An antibody Fv against a bacterial COP-associated protein

The surface we are looking at, on a bacterial COP-associated protein, runs along a charged helix near the end of the chain and into the tail that follows it. The antibody also reaches a strand, a loop and a helix from the start of the chain. Every structure and binding effect here comes from computation, and none has been measured.

Here is the target: MKTLKIKGMSCQHCVKSVKKALEEIEGISNVAVDLQTGEATFEETRPVDGSIIREKIQKAGYELG

And here is the starting Fv: VH: QVQLVQSGAEVKKPGSSVKVSCKASGGTFDYGALSWVRQAPGQGLEWMGWIRPHHGDANYAQKFQGRVIITADESSNTAYMELNSLKSEDTAVYYCAKRVYTETRSGGYTTYIVKDIWGQGTMVTVSS VL: DIVLTQTPLSLPVSLGDQASISCRSSQSLEDSFGYSSLHWYLQKPGQSPKLLIYKASNRASGVPDRFSGSGSGTDFTLKISRVEAEDLGVYFCSQTFDITPITFGAGTKLELK

A model of the two together, with the target as the first chain:
Amino acid sequence: MKTLKIKGMSCQHCVKSVKKALEEIEGISNVAVDLQTGEATFEETRPVDGSIIREKIQKAGYELG
Amino acid sequence: QVQLVQSGAEVKKPGSSVKVSCKASGGTFDYGALSWVRQAPGQGLEWMGWIRPHHGDANYAQKFQGRVIITADESSNTAYMELNSLKSEDTAVYYCAKRVYTETRSGGYTTYIVKDIWGQGTMVTVSS
Amino acid sequence: DIVLTQTPLSLPVSLGDQASISCRSSQSLEDSFGYSSLHWYLQKPGQSPKLLIYKASNRASGVPDRFSGSGSGTDFTLKISRVEAEDLGVYFCSQTFDITPITFGAGTKLELK
Repeated sequence: MKTLKIKGMSCQHCVKSVKKALEEIEGISNVAVDLQTGEATFEETRPVDGSIIREKIQKAGYELG
Repeated sequence: QVQLVQSGAEVKKPGSSVKVSCKASGGTFDYGALSWVRQAPGQGLEWMGWIRPHHGDANYAQKFQGRVIITADESSNTAYMELNSLKSEDTAVYYCAKRVYTETRSGGYTTYIVKDIWGQGTMVTVSS
Repeated sequence: DIVLTQTPLSLPVSLGDQASISCRSSQSLEDSFGYSSLHWYLQKPGQSPKLLIYKASNRASGVPDRFSGSGSGTDFTLKISRVEAEDLGVYFCSQTFDITPITFGAGTKLELK
């Protein structure tokens, strides 16, 4: 299980957007996003390049901690 | 190619308000944030706030909290920045800007082409 | 707020020179994946800023390869290998590590001697 700090989440629409962005990445599963902590957790079914995760999150309008 | 086209220059009196528009042309607003940035004559760039147009949620620099309202209208592909209680130091060029990430696949790998799109700027002059 | 300090503030050059511009951050811009959220812009007179470099070292779409960025953490450099007339203007660094607020350096004016 991997944990990311996501900056810029302010509402439940943000939670859905971040969850969707991560779920679209091949090799990521079981995504959970917590608005209160600003954290996303997930499992990698295969290695995923961190730059792909970062740019997918940025494209959605957020930043990584 | 998406372009951001802003409303025209405005001359305002102190204490009044201005509302600058920023229309996406040649496409629609995609997901992600659109920022408003201003530049006083001969000065540097100052971030005012951003909005995610699909959500409608906005975030403001502390300096502008209570004076600025950033909104978006998805149906017209237009974002707005309204600045209230204008002062002479609010004289500036106001820009909207958005970073665009285009996903591509090359040689079996995912990559991103990244660019900014900036509006042409809107001069707002505040004087008696 | 994250403060970005650019040096020099004015950089006189001749066409064909190499140019180097520094940006220092008051705190690290490096995320948990090792990427730094530091970007470079060029603004020509009467124009909007144009993105040159994002994430310290990646050229934006359409930017010539004579532009390069380097650095990580707190210390960043923009280099132009051979200055052309179209490169004259004001260069800004910007950070998006902290997005409330996003901040900019004061600028470096690249101008002819």

Numbering is sequential along each chain. Antibody residues carry HC or LC, for heavy or light chain, and unlabelled residues belong to the target. We compare each mutant with the best design so far, the reference, beginning with the starting Fv.

1. With LC D31T and LC F33Y in place, predicted binding is weaker than for the reference. In the first light-chain loop, LC Asp31 forms a salt bridge with Arg54, and LC Phe33 nestles against Leu4, Gly50, Ile53 and Leu64. The mutant removes the charge and adds a hydroxyl to the ring. It cannot be placed reliably, so we cannot say which matters.

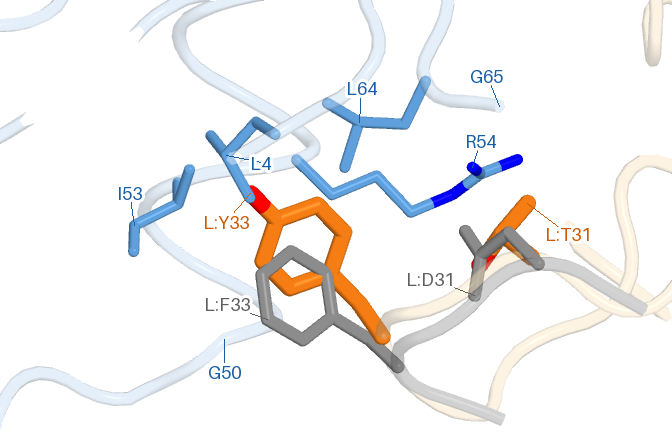
LC F33Y and LC D31T, overlaid on the earlier pose near Leu4, Arg54 and Leu64, with old side chains gray, new ones orange and target residues blue. Here and below, any dashes link polar atoms that lie close in one sampled model; the text goes by what most predictions agree on, which may be fewer bonds.

2. If we make HC A33L and LC Y35E, the antibody is expected to bind better. In the first heavy-chain loop, HC Leu33 rests against Gly61, which alanine only grazed. LC Tyr35 lay against Ser51 and Arg54; glutamate gives up Ser51 but pairs with the arginine's charge. Either gain could outweigh the contacts lost elsewhere, including HC Glu103's salt bridge to Lys56. This becomes the reference.

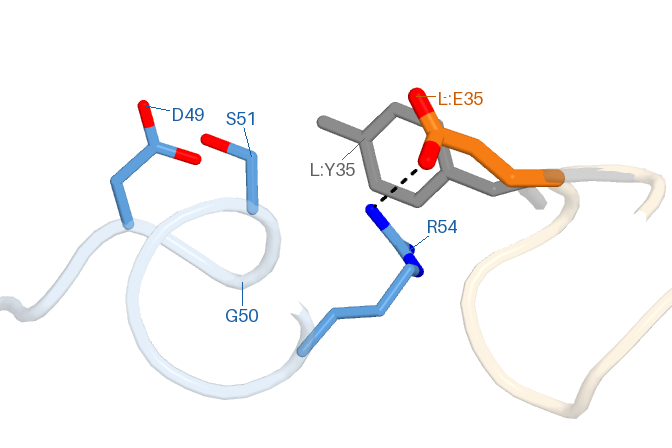
LC Y35E beside Ser51 and Arg54.

3. The antibody with HC R52S and LC E35Y is predicted to underperform the reference badly. HC Arg52, in the second heavy-chain loop, hydrogen-bonds to the backbone of Gly8 and Gly61 and leans on Tyr62. Serine is probably too short for that, and tyrosine cannot keep LC Glu35's salt bridge. No trustworthy pose emerges.

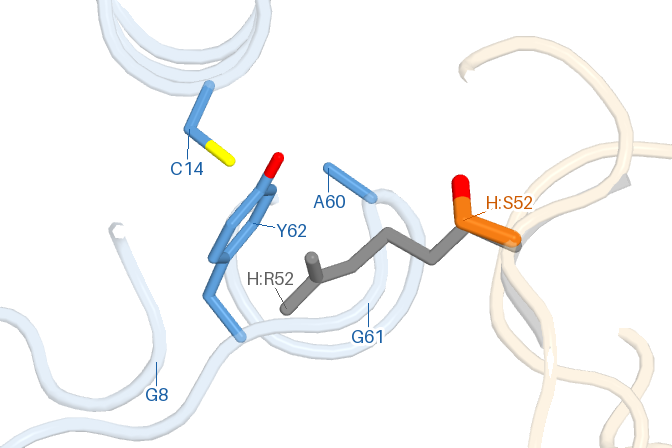
HC R52S, overlaid on the earlier pose near Gly8, Gly61 and Tyr62.

4. When we apply HC R52H and LC E35L, modelled binding weakens sharply. Histidine can donate hydrogen bonds but lacks arginine's reach, and leucine offers Arg54 no charge. The new contacts are uncertain, and either loss could be responsible.

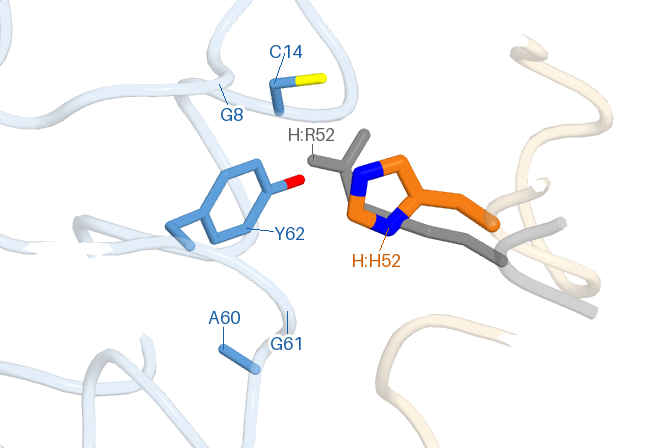
HC R52H near Gly8, Gly61 and Tyr62.

5. The HC Y112R, LC D31E mutant is expected to bind less avidly than the reference. HC Tyr112, in the third heavy-chain loop, covers Ile52, Glu55 and Lys56 on the helix. Arginine may suit the glutamate but repel the lysine, while LC Glu31 keeps its charge on a longer arm. Without a dependable pose, these remain guesses.

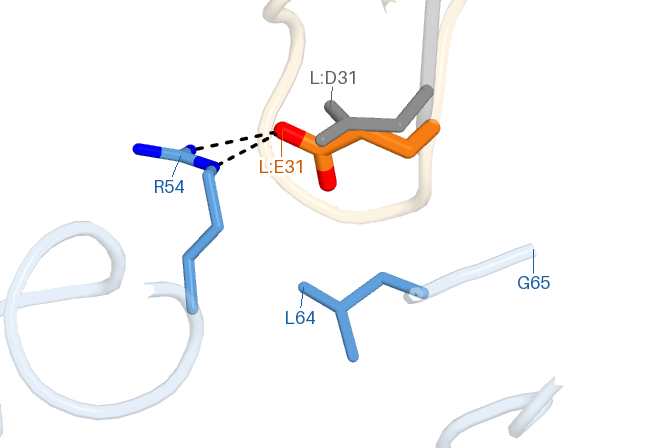
LC D31E near Arg54 and Leu64.

6. Judged against the reference, HC Y101V and LC S37E diminish predicted binding. HC Tyr101 spans Glu55, Gln58 and Lys59, hydrogen-bonding to the last two; valine keeps only a touch on Lys59. LC Glu37 gains a hydrogen bond to Gln58, which serine hardly reached, but brings its negative charge close to Glu63. Both lost coverage and repulsion plausibly contribute.

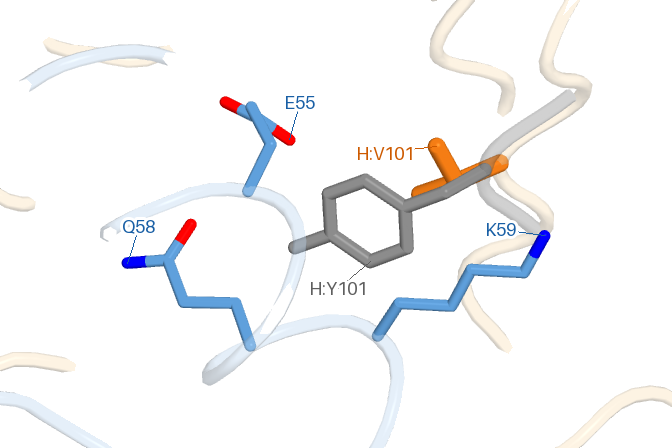
HC Y101V beside Glu55, Gln58 and Lys59.

7. With HC R52M and LC D31Y in place, computed binding is weaker than for the reference. Methionine is long but cannot donate arginine's hydrogen bonds, and tyrosine replaces the small acid facing Arg54 with a bulky ring. Where the mutant sits is unclear.

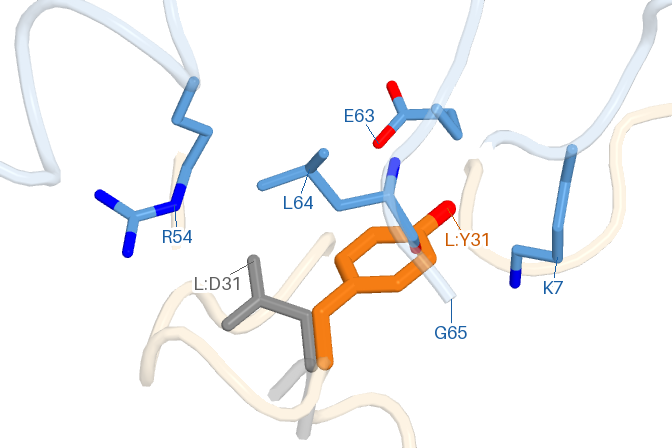
LC D31Y, overlaid on the earlier pose near Arg54, Glu63 and Leu64.

8. If we make HC R52H and HC Y101D, the antibody is predicted to bind far worse. We give up both the arginine that grips the target's backbone and the ring lying across the helix. Aspartate might attract Lys59, but there is no reliable structure to support that.

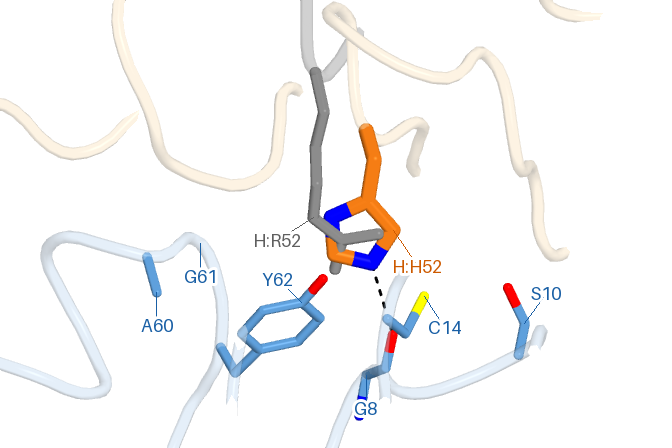
HC R52H near Gly8, Ser10, Gly61 and Tyr62.

9. The antibody with LC S32E and LC E35Y roughly matches the reference in predicted binding. LC Ser32 hydrogen-bonds to the terminal Gly65, whereas glutamate lies against Leu4 instead. LC Tyr35 trades the salt bridge for its old contacts with Ser51 and Arg54. Since tyrosine is tolerated here, HC R52S looks the likelier cause in mutant 3. We keep the reference.

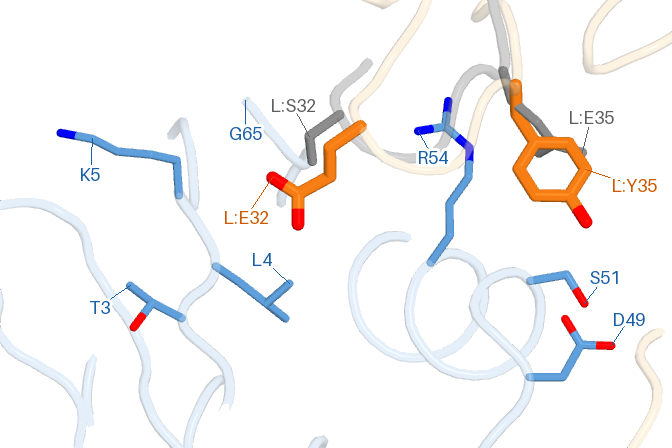
LC S32E and LC E35Y near Leu4, Ser51, Arg54 and Gly65.

10. When we apply LC D31L and LC F33S, binding is expected to weaken greatly. Leucine cannot pair with Arg54's charge, and serine is presumably too small and polar for the greasy patch of Leu4, Ile53 and Leu64. The model finds no convincing placement.

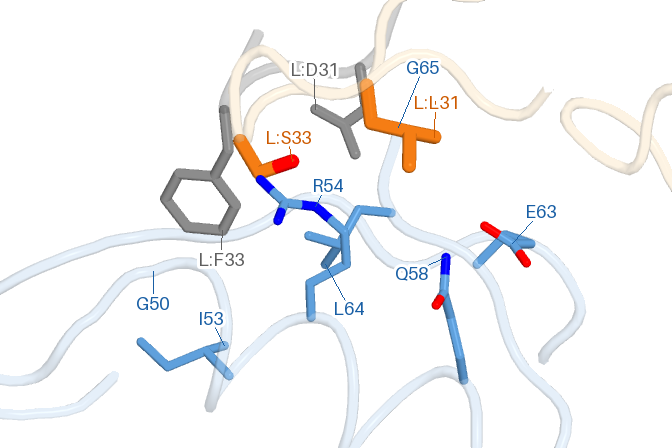
LC F33S and LC D31L, overlaid on the earlier pose near Ile53, Arg54 and Leu64.

11. The HC Y101T, LC F33D mutant should, by prediction, bind less avidly than the reference. Two rings go at once. Threonine offers the helix less surface, and aspartate would be costly to bury among leucines and isoleucine. That is chemical inference, since the pose is unresolved.

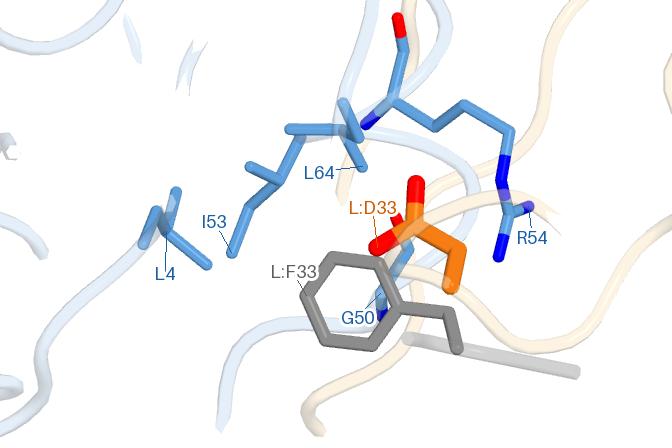
LC F33D, overlaid on the earlier pose near Leu4, Ile53 and Leu64.

12. Judged against the reference, HC Y31R and HC L33A reduce modelled binding. HC Tyr31 hydrogen-bonds to Lys20, which an arginine could repel, and alanine probably gives back leucine's contact with Gly61. We have no firm picture of the new interface.

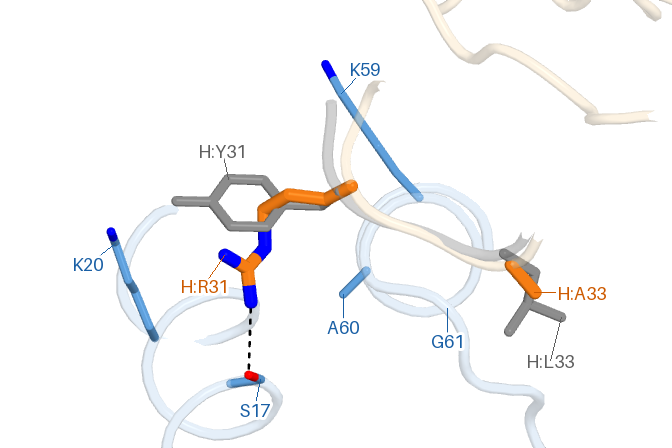
HC Y31R and HC L33A near Lys20 and Gly61.

13. With LC F33Y and LC Y54R in place, predicted binding is stronger than for the reference. LC Tyr33 holds the same hydrophobic patch, though it leaves the target's Arg54. In the framework, LC Tyr54 only brushed Glu55, and LC Arg54 now forms a salt bridge with it, a plausible source of the gain. This also turns suspicion toward LC D31T in mutant 1. We carry both mutations forward.

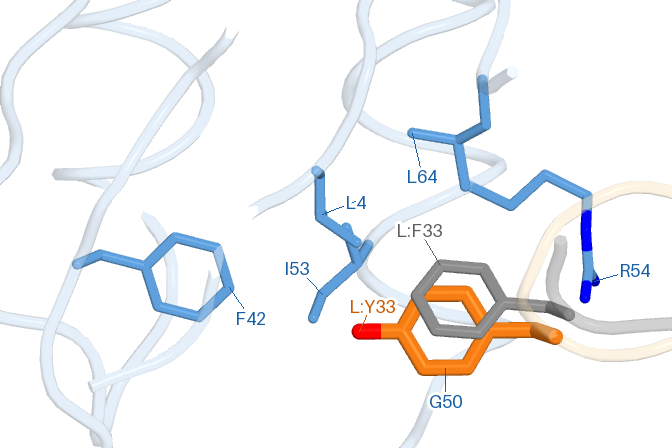
LC F33Y among Leu4, Gly50, Ile53 and Leu64.

14. If we make HC R52F and LC E35Y, the antibody is expected to bind much worse. Phenylalanine has no side-chain donors for Gly8 and Gly61, and the salt bridge to Arg54 goes too. The pose is uncertain, but mutant 9 again points us toward the lost arginine.

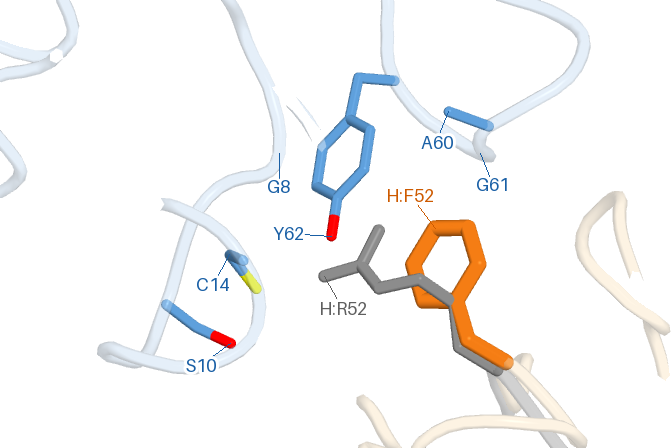
HC R52F, overlaid on the earlier pose near Gly8, Gly61 and Tyr62.

15. The antibody with HC L33R and LC E35D is predicted to outbind the reference by a wide margin. HC Arg33 keeps leucine's contact with Gly61, hydrogen-bonds to its backbone and forms a salt bridge with Glu63, which LC Ile99 now also touches. LC Asp35 preserves the bridge to Arg54, so the arginine probably supplies most of the gain. This is our new reference.

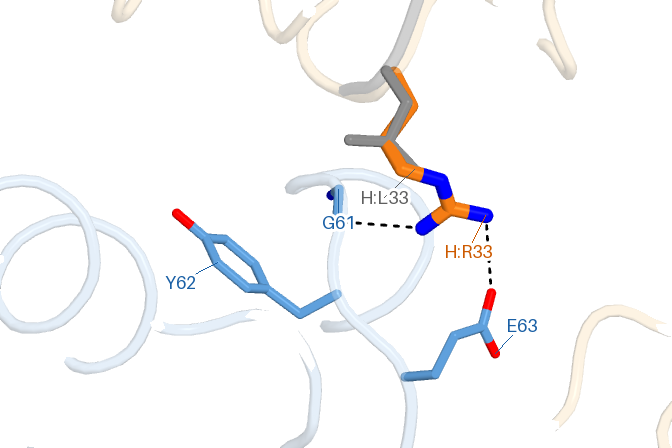
HC L33R beside Gly61, Tyr62 and Glu63.

16. When we apply HC R33L and HC V114I, computed binding weakens markedly. Leucine still meets Gly61, but the hydrogen bond and salt bridge disappear, along with LC Ile99's contact. HC Ile114 reaches Glu55 better than valine did, apparently without compensating. This supports our reading of HC Arg33.

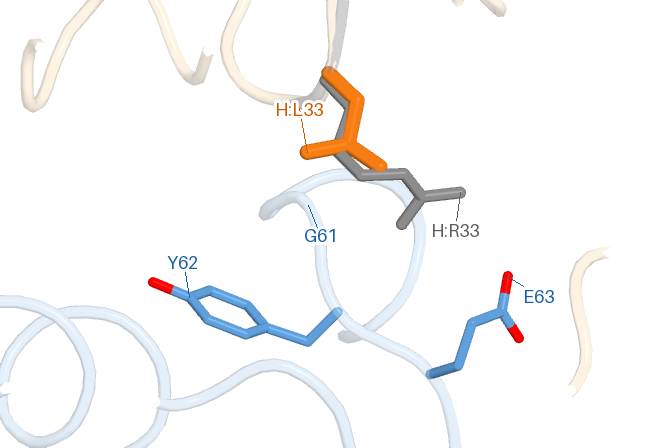
HC R33L beside Gly61, Tyr62 and Glu63.

17. The LC D31G, LC T96G mutant is expected to bind far less avidly than the reference. LC Asp31 held Arg54 and, since mutant 13, Leu64; LC Thr96, in the third light-chain loop, only skimmed Glu63. Neither glycine keeps a lasting contact. LC Ser32 loses its backbone bond to Gly65 and LC Tyr33 slips off Leu4 and Ile53, suggesting a loosened first loop.

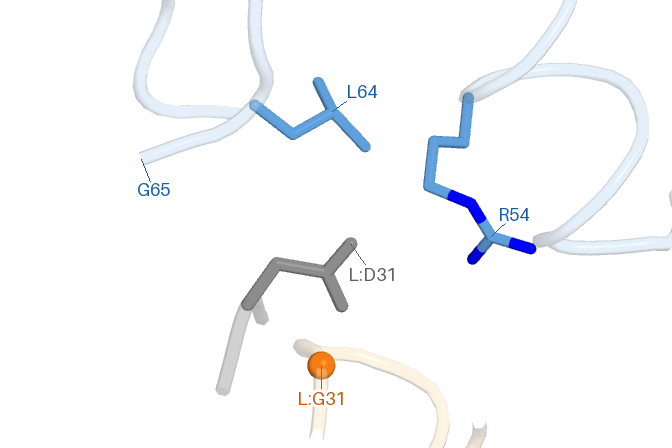
LC D31G near Arg54, Leu64 and Gly65.

18. Judged against the reference, LC D31N and LC S37G improve predicted binding. LC Asn31 loses the salt bridge but stays against Leu64, and neither serine nor glycine at LC position 37 holds the target. LC Tyr33 gains a hydrogen bond to the Lys5 backbone and contact with Arg54, while HC Tyr101 loses some hold on the helix. The contacts do not fully explain the gain, but LC position 31 can evidently do without a charge. We keep both mutations.

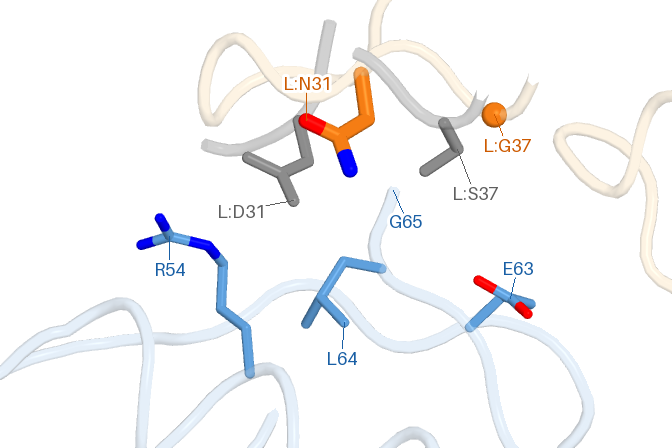
LC D31N and LC S37G near Arg54, Glu63 and Leu64.

That mutant is our best design, predicted to bind far better than the starting Fv, with a confidently modelled interface. It carries HC A33R and LC D31N, F33Y, Y35D, S37G and Y54R.

Here is its sequence: VH: QVQLVQSGAEVKKPGSSVKVSCKASGGTFDYGRLSWVRQAPGQGLEWMGWIRPHHGDANYAQKFQGRVIITADESSNTAYMELNSLKSEDTAVYYCAKRVYTETRSGGYTTYIVKDIWGQGTMVTVSS VL: DIVLTQTPLSLPVSLGDQASISCRSSQSLENSYGDSGLHWYLQKPGQSPKLLIRKASNRASGVPDRFSGSGSGTDFTLKISRVEAEDLGVYFCSQTFDITPITFGAGTKLELK

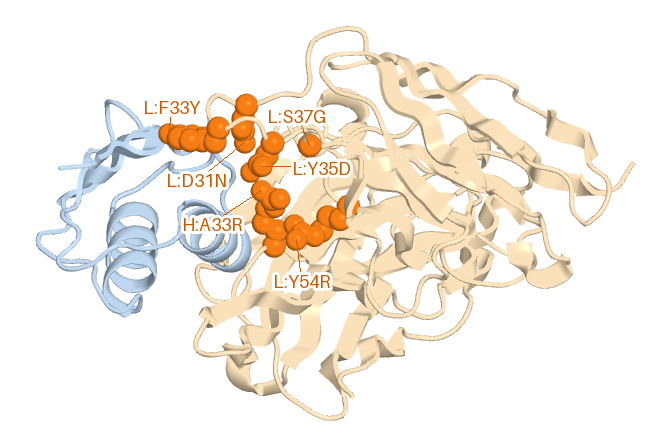
The final complex, with the target pale blue, the antibody pale orange and side chains that differ from the start as orange spheres.

So what does this target want? Remembering that mutations always came in pairs, the predictions favor arginines at HC positions 33 and 52, one pairing with Glu63 and the other hydrogen-bonding to the backbone of Gly8 and Gly61. They favor rings lying along the helix, HC Tyr101 and HC Tyr112, and phenylalanine or tyrosine at LC position 33 against Leu4 and Leu64.

The helix's charges are best met by their opposites: an acid at LC position 35 for the target's Arg54, though tyrosine can be tolerated, and LC Arg54 for Glu55. At LC position 31, the predictions favor asparagine or aspartate, perhaps for their shared shape. They weigh against replacing either heavy-chain arginine, swapping the rings for small or charged residues, putting glycine at LC position 31 and, more tentatively, placing an acid beside Glu63.